# Mutations in a nanobody designed against a CdiI immunity protein domain

The target was a bacterial CdiI immunity protein domain-containing protein.

Target sequence: MINSFESNFPQMYQFLGAWFSDLDYEDLTYKEVVKNYKKAAKSQEIDLLKLEFKEILTKKTIDYKYISHLSNIYFEDETDLLKWLNEIFVYLEKE

Starting nanobody, numbered sequentially rather than by an antibody scheme: EVQLVESGGGVVQPGGSLRLSCVASRIDISDDLMAWYRQTPGNQRDWLATIFARDIIVYADSVKGRFTVSRDNAKNTVYLQMNSLRPEDTALYYCRDLIYDYWGQGTLVTVSS

Here is the predicted structure of the unmutated complex.
Amino acid sequence: MINSFESNFPQMYQFLGAWFSDLDYEDLTYKEVVKNYKKAAKSQEIDLLKLEFKEILTKKTIDYKYISHLSNIYFEDETDLLKWLNEIFVYLEKE
Amino acid sequence: EVQLVESGGGVVQPGGSLRLSCVASRIDISDDLMAWYRQTPGNQRDWLATIFARDIIVYADSVKGRFTVSRDNAKNTVYLQMNSLRPEDTALYYCRDLIYDYWGQGTLVTVSS
């Protein structure tokens, strides 16, 4: 298994696992989570994450169950995941 | 050279409609991740809508229900149908291919009473 998600998308892997899965919060919106990430991350890391988002958003199939597990967010299907990823990507691009 | 060319902008009264087109040349945008943005003077470009390779479409809250995106792969074209236009919709409208990060030159929409 040399082409795992972590190997191909290291920034996305860490982003989903660190900022959504392990956060001890119930009152933060996803927009606020992204705002906090952008305050903590280096600009180079944010730029690499954006590139990985673009690559993932263009894929013909996405393992939404794996992403649900990694992020600790329930996604009903691929469409639900794509809508969420696009929302997050929009928040990442905002200045 | 690769170009995205927006057209269909113009002057319209509040409540009116316009249909914008984004035609690509020298690049095949079939099933590409495409988006519409707009920009007012002195501000950053605002995201409006994204159309995915699977023709799933997501809209900004400010335009949801009023704007509709569609695609015609045979014409290498993406459309933005704008209905119930308001003066605050006055802006320069751009299409973008998010994969290659190409932008069009923009088409001006003016909503004026």

All structures and binding changes described here were predicted by computation, not observed in experiments.

## R96L

In the starting design, the first baseline, R96 of CDR3 formed a salt bridge with target E93 while lying near the like-charged target K54. The predicted outcome of R96L was a loss of target engagement. The variant could not be placed reliably on the target, suggesting that the salt bridge outweighed any repulsion.

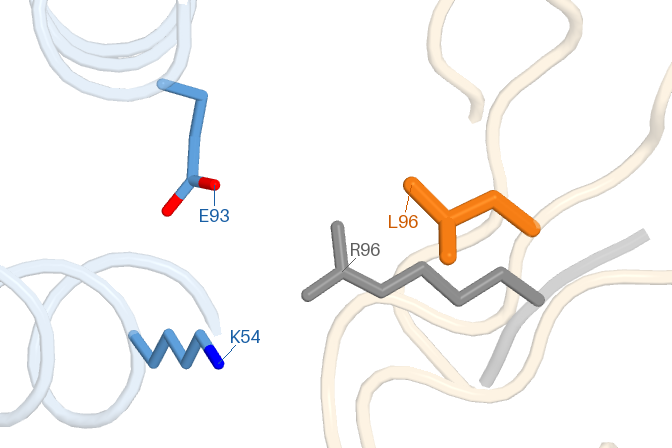
R96L beside target K54 and E93, with the old side chain gray, the new one orange and target residues blue. Each close-up shows one of several predicted models, with close polar atoms joined by dashes; a bond that most other predictions lack is treated as absent in the text.

## V58D

V58 of CDR2 rested against target K83 and N86. With V58D, the modelled interface was better, and this variant became the baseline. The aspartate hydrogen-bonded to target N86 and touched K83 and E87, while binder W47 and T50 gained packing against target E87 and N86, respectively. A short polar side chain apparently suited this helical surface despite the nearby negative charge.

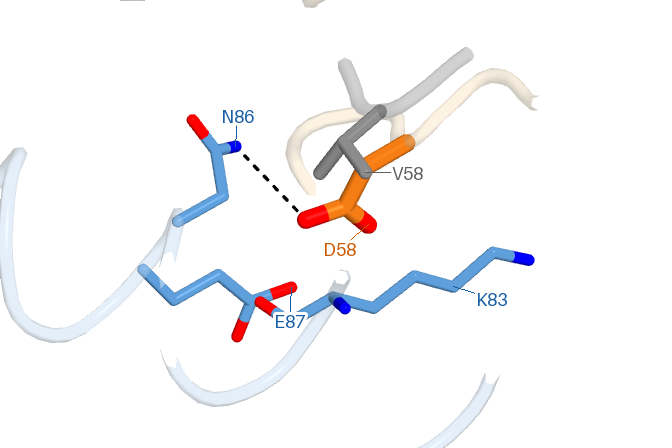
V58D with target K83, N86 and E87.

## T50I, Y59R and R96K

In CDR2, T50 hydrogen-bonded to target N86 and Y59 had no stable contact; binder R96 paired with target E93. The triple mutant was predicted to be a far poorer binder and was discarded. It adopted another pose, with binder I50 against target T58, binder K96 near the like-charged target K60, and binder R59 unengaged. Losing two polar anchors together may have caused the shift.

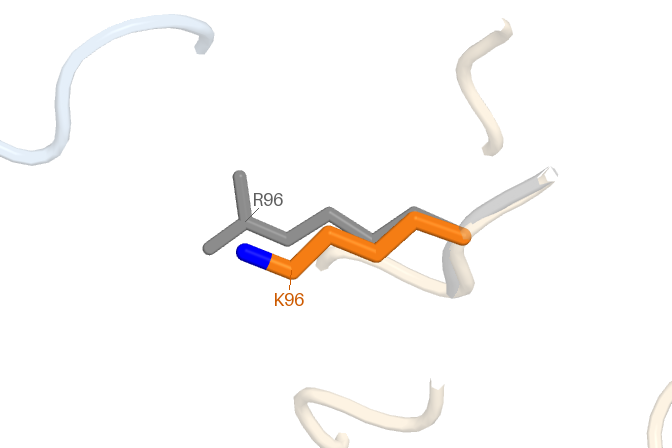
R96K, with the old binder superimposed on the variant's pose.

## L33F, R54G and D58V

L33 of CDR1 touched target L57 and T58, R54 of CDR2 formed a salt bridge with target E78, and binder D58 hydrogen-bonded to target N86. Together, the mutations were predicted to weaken binding greatly, so the baseline stood. No dependable pose emerged, and the effects of added bulk and lost polar contacts could not be separated.

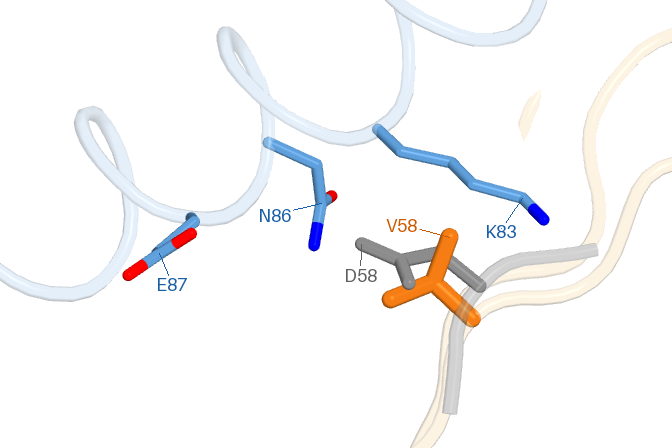
D58V with target K83, N86 and E87.

## A53P and I99V

A53 of CDR2 made no lasting contact, whereas I99 of CDR3 lay against target T58. The computed outcome for engagement was an improvement, and both mutations were carried forward. Binder P53 still lacked a steady partner, and V99 only grazed target T58, so the contacts did not explain the gain. Proline may have stiffened CDR2, but neither mutation was tested alone.

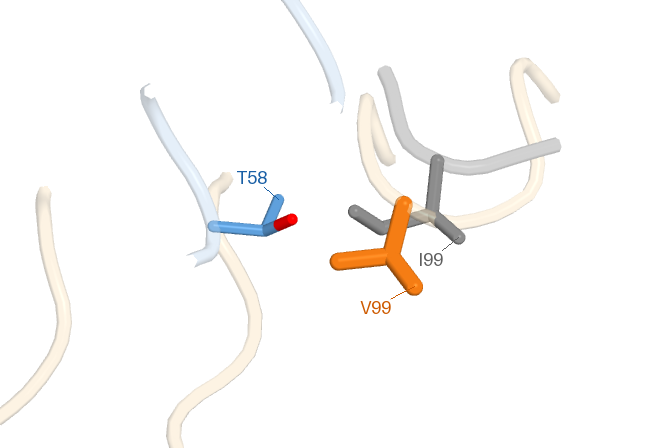
I99V with target T58.

## D101E

D101 of CDR3 formed a salt bridge with target K54. The modelled interface of D101E was about equal to that of the baseline, which was retained. Glutamate preserved the bridge, suggesting that either acid could reach the lysine. New contacts from binder F52 to target L57 and from binder R54 to the target K60 backbone brought no evident benefit.

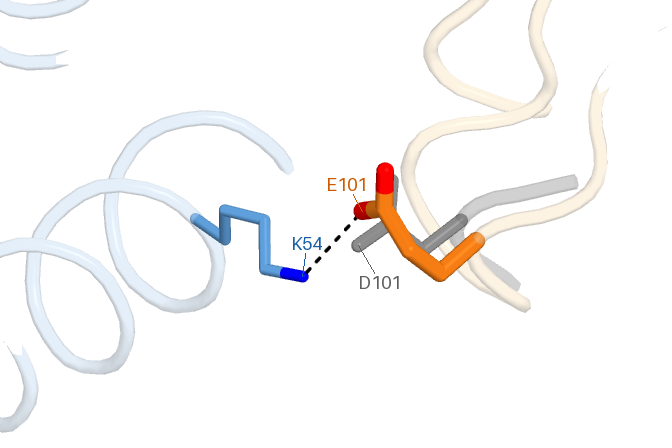
D101E with target K54.

## D32S

D32 of CDR1 had no persistent contact with the target. D32S was predicted to bind on par with the baseline and was not adopted. Serine found no partner either, so the charge here probably mattered little.

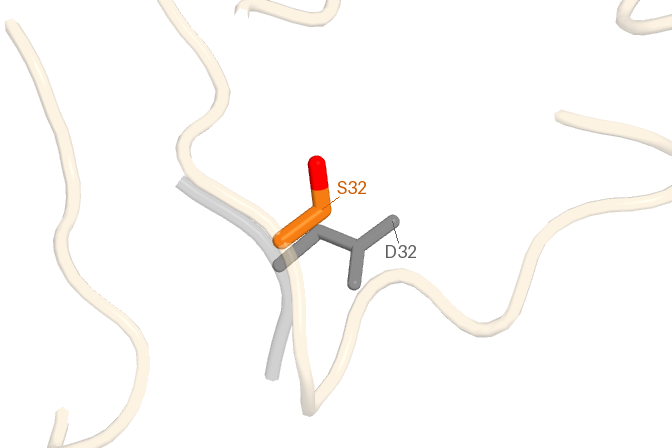
D32S in the binder.

## L33Q and I56T

Binder L33 lay against target L57 and T58, while I56 of CDR2 brushed target T79 and K83. The pair of mutations was predicted to weaken binding severely and was dropped. The complex had no well-defined arrangement. Both mutations made a hydrophobic side chain polar, plausibly costing nonpolar packing, although their individual shares were unknown.

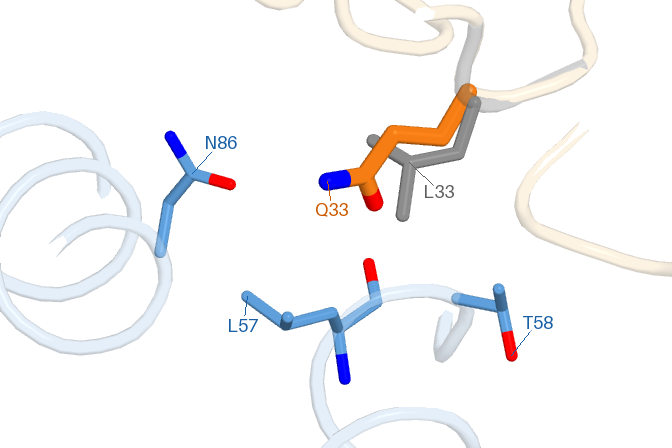
L33Q overlaid on the baseline pose, with target L57, T58 and N86.

## D58Y

Binder D58 touched target K83 and E87 and hydrogen-bonded to N86. The predicted result of D58Y was a large loss of engagement, so aspartate stayed. Tyrosine lay against target L82 and K83 and hydrogen-bonded to the backbone of T79 and K83. Binder F52 gained target L57, but the bond from position 58 to target N86 disappeared, and binder W47 left target E87. The ring was probably too long to fill the aspartate's role.

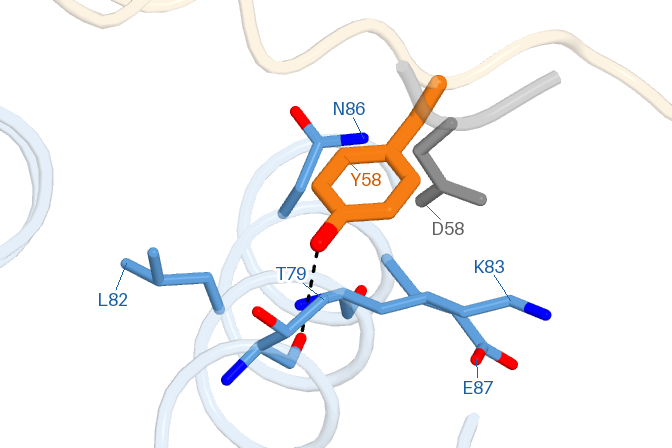
D58Y with target T79, L82, K83, N86 and E87.

## D31T, D58V and Y100K

D31 of CDR1 and Y100 of CDR3 had no stable contacts, while binder D58 engaged target K83, N86 and E87. The computed interface was worse than the baseline's, and the variant was set aside. Binder T31 and K100 remained unengaged, and V58 touched only target K83. Binder W47 and T50 lost packing against target E87 and N86, although F52 gained target L57. These changes pointed tentatively to position 58.

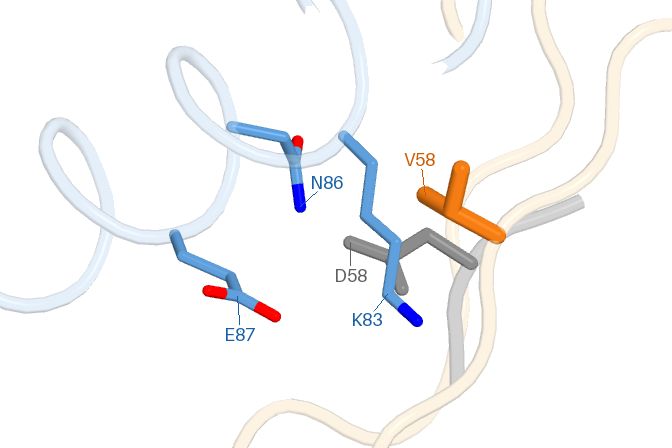
D58V in the triple mutant, with target K83, N86 and E87.

## D58V

Here binder D58, with its hydrogen bond to target N86, was replaced alone. D58V was predicted to be a poorer binder than the baseline and was not kept. Valine again touched only target K83, with the same changes elsewhere. This mutation was therefore sufficient for a loss, probably because valine cannot satisfy polar neighbours.

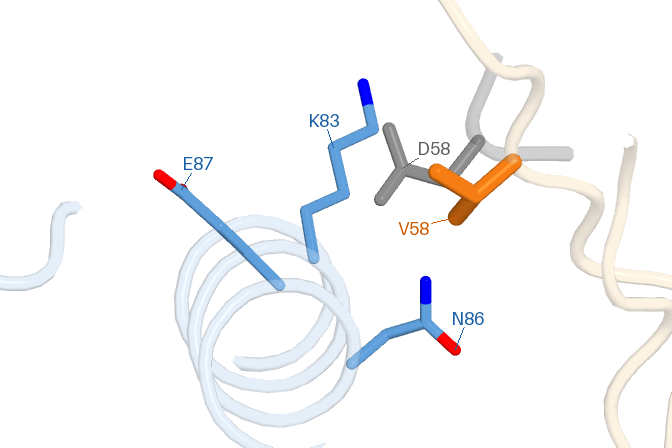
D58V alone, with target K83, N86 and E87.

## L33F

Binder L33 sat against L57 and T58 on a target helix. L33F was predicted to weaken binding, and leucine was retained. Phenylalanine touched the same residues, so the contacts offered no explanation; its larger, rigid ring may have fitted less well.

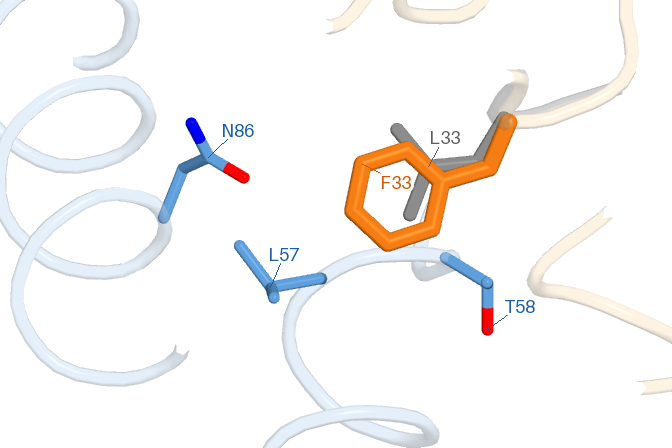
L33F with target L57, T58 and N86.

## D58Q, R96Y and D101Y

Binder D58 hydrogen-bonded to target N86, while binder R96 and D101 formed salt bridges with target E93 and K54, respectively. The modelled outcome was a large loss of engagement, leaving the baseline in place. No trustworthy pose was found, perhaps because both CDR3 salt bridges were removed at once.

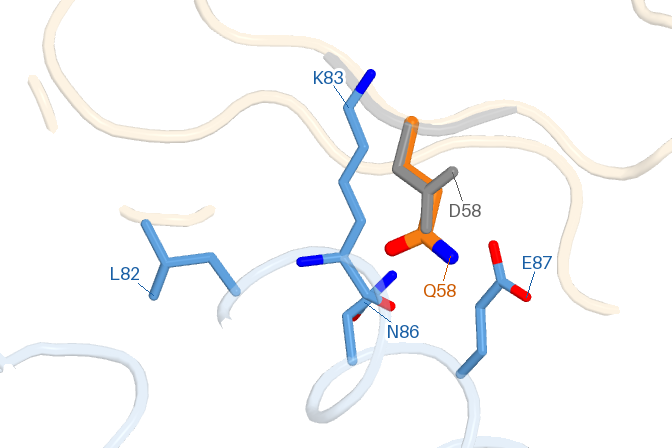
D58Q overlaid on the baseline pose, with target L82, K83, N86 and E87.

## I57L

I57 of CDR2 made only glancing contact with target K83. The predicted interface of I57L roughly matched the baseline's, and isoleucine stayed. The leucine's backbone hydrogen-bonded to target K83, while binder W47 lost its contact with target E87. These changes may have been minor or may have cancelled.

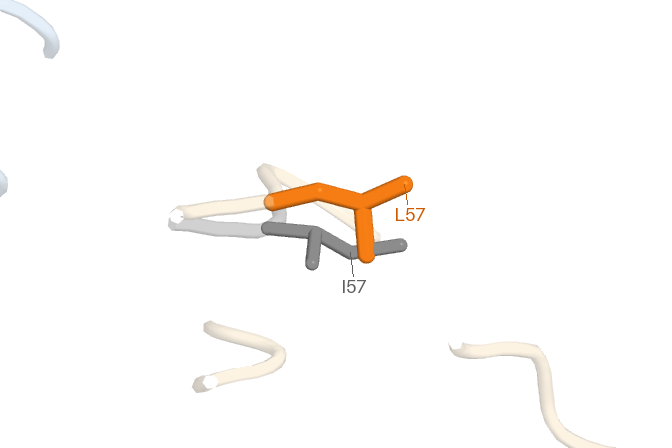
I57L in the binder.

## D31T, L98V and Y100K

L98 of CDR3 rested on target F89, whereas binder D31 and Y100 lacked steady partners. This variant was predicted to be a better binder and became the baseline. Binder V98 kept the contact with target F89, T31 grazed target T58, and K100 stayed free. Binder F52 gained target L57, and binder R54 settled against target K60 and hydrogen-bonded to its backbone, while binder D101 lost its bridge to target K54.

Because D31T and Y100K had not rescued D58V, the smaller side chain at position 98 may have let the binder seat better. L98V was never isolated, however, so the credit belonged to the combination.

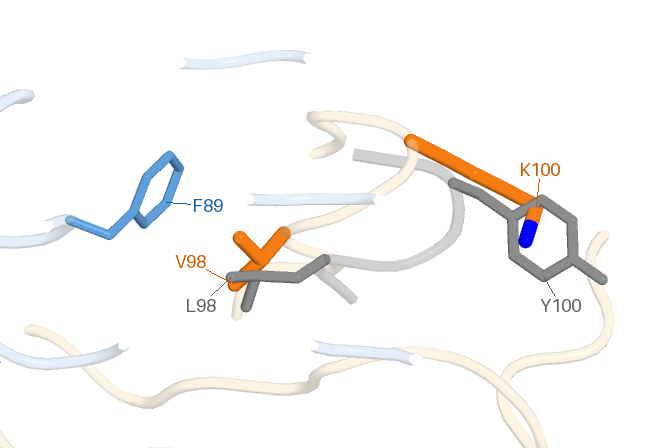
L98V and Y100K with target F89.

## D58Q

Binder D58 still touched target K83 and E87 and hydrogen-bonded to N86. D58Q was predicted to weaken binding and was not adopted. Glutamine kept the bond to target N86, touched K83 and bonded to its backbone, and framework Q44 gained a bond to the target E95 backbone. However, binder W47 and R54 lost packing against target E87 and K60. Hydrogen bonding alone thus seemed insufficient, and aspartate's shortness or charge probably mattered too.

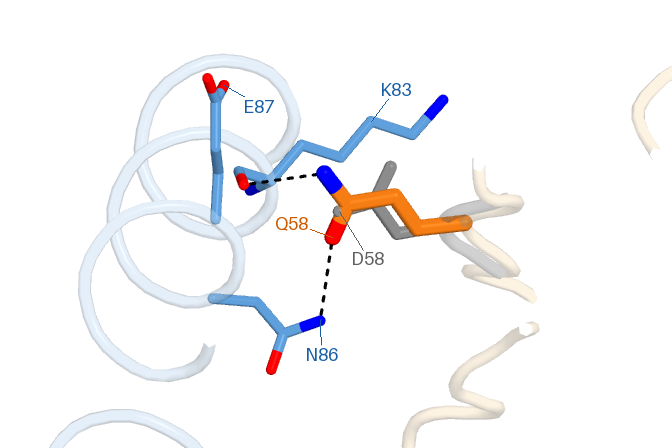
D58Q with target K83, N86 and E87.

## T50Y

Binder T50 both touched and hydrogen-bonded to target N86. The computed outcome of T50Y was a large loss of engagement, so threonine remained. The variant had no reliable placement, suggesting that a bulky ring could not substitute for the small hydroxyl-bearing side chain.

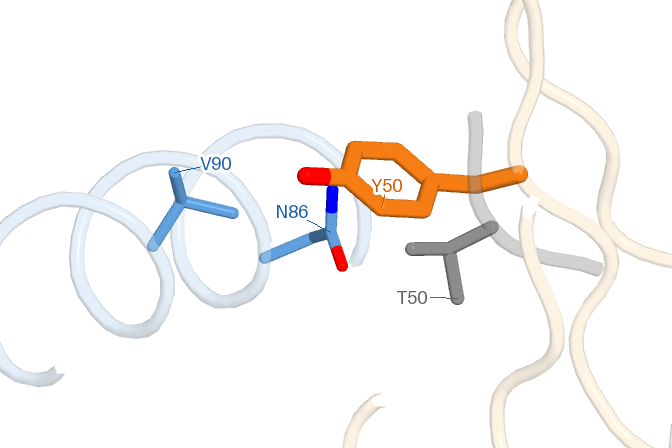
T50Y with target N86 and V90.

## R54L and I57D

Binder R54 engaged target K60 and formed a salt bridge with E78, while binder I57 skimmed target K83. The modelled interface was far worse than that of the baseline, which was kept. The pose was uncertain. Leucine could supply neither of arginine's polar interactions, but the new charge at position 57 may also have contributed.

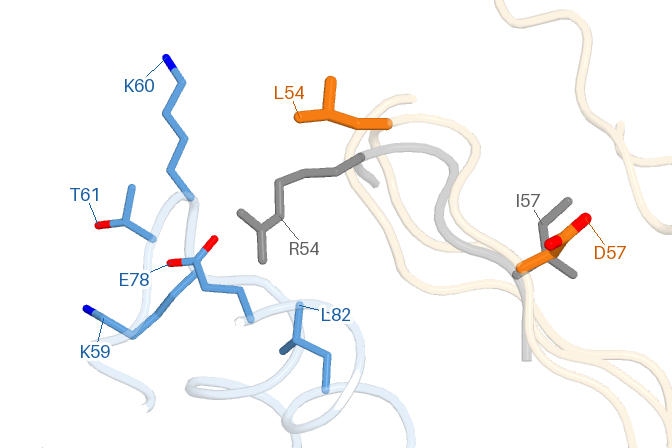
R54L and I57D overlaid on the baseline pose, with target K59, K60, T61, E78 and L82.

## The resulting design and the target's preferences

The best design carried D31T, A53P, V58D, L98V, I99V and Y100K. It had a confidently modelled interface and was predicted to bind far better than the starting nanobody.

Final sequence: EVQLVESGGGVVQPGGSLRLSCVASRIDISTDLMAWYRQTPGNQRDWLATIFPRDIIDYADSVKGRFTVSRDNAKNTVYLQMNSLRPEDTALYYCRDVVKDYWGQGTLVTVSS

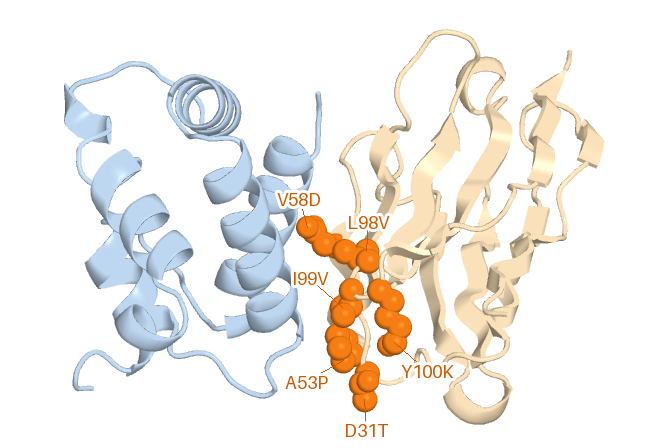
The final complex, with the target pale blue, the binder pale orange and side chains differing from the start as orange spheres.

The predictions favored short polar side chains facing target N86, namely threonine at binder position 50 and aspartate at 58. They also favored arginine at 96, paired with target E93. Arginine at 54, reaching target K60 and E78, appeared useful too, although it was only replaced alongside other mutations. The salt bridge to target K54 seemed dispensable.

For nonpolar contacts, the favored design placed leucine at binder position 33 against target L57 and T58, and valine at 98 against target F89. Binder W47 covered target E87 and V90, and binder F52 covered target L57, L82 and N86, though neither aromatic residue was varied. Binder positions 32, 57 and 101 tolerated modest substitutions.

The predictions argued against aromatic rings at binder positions 33, 50 and 58, against valine or glutamine at 58, and against giving up either arginine's salt bridge.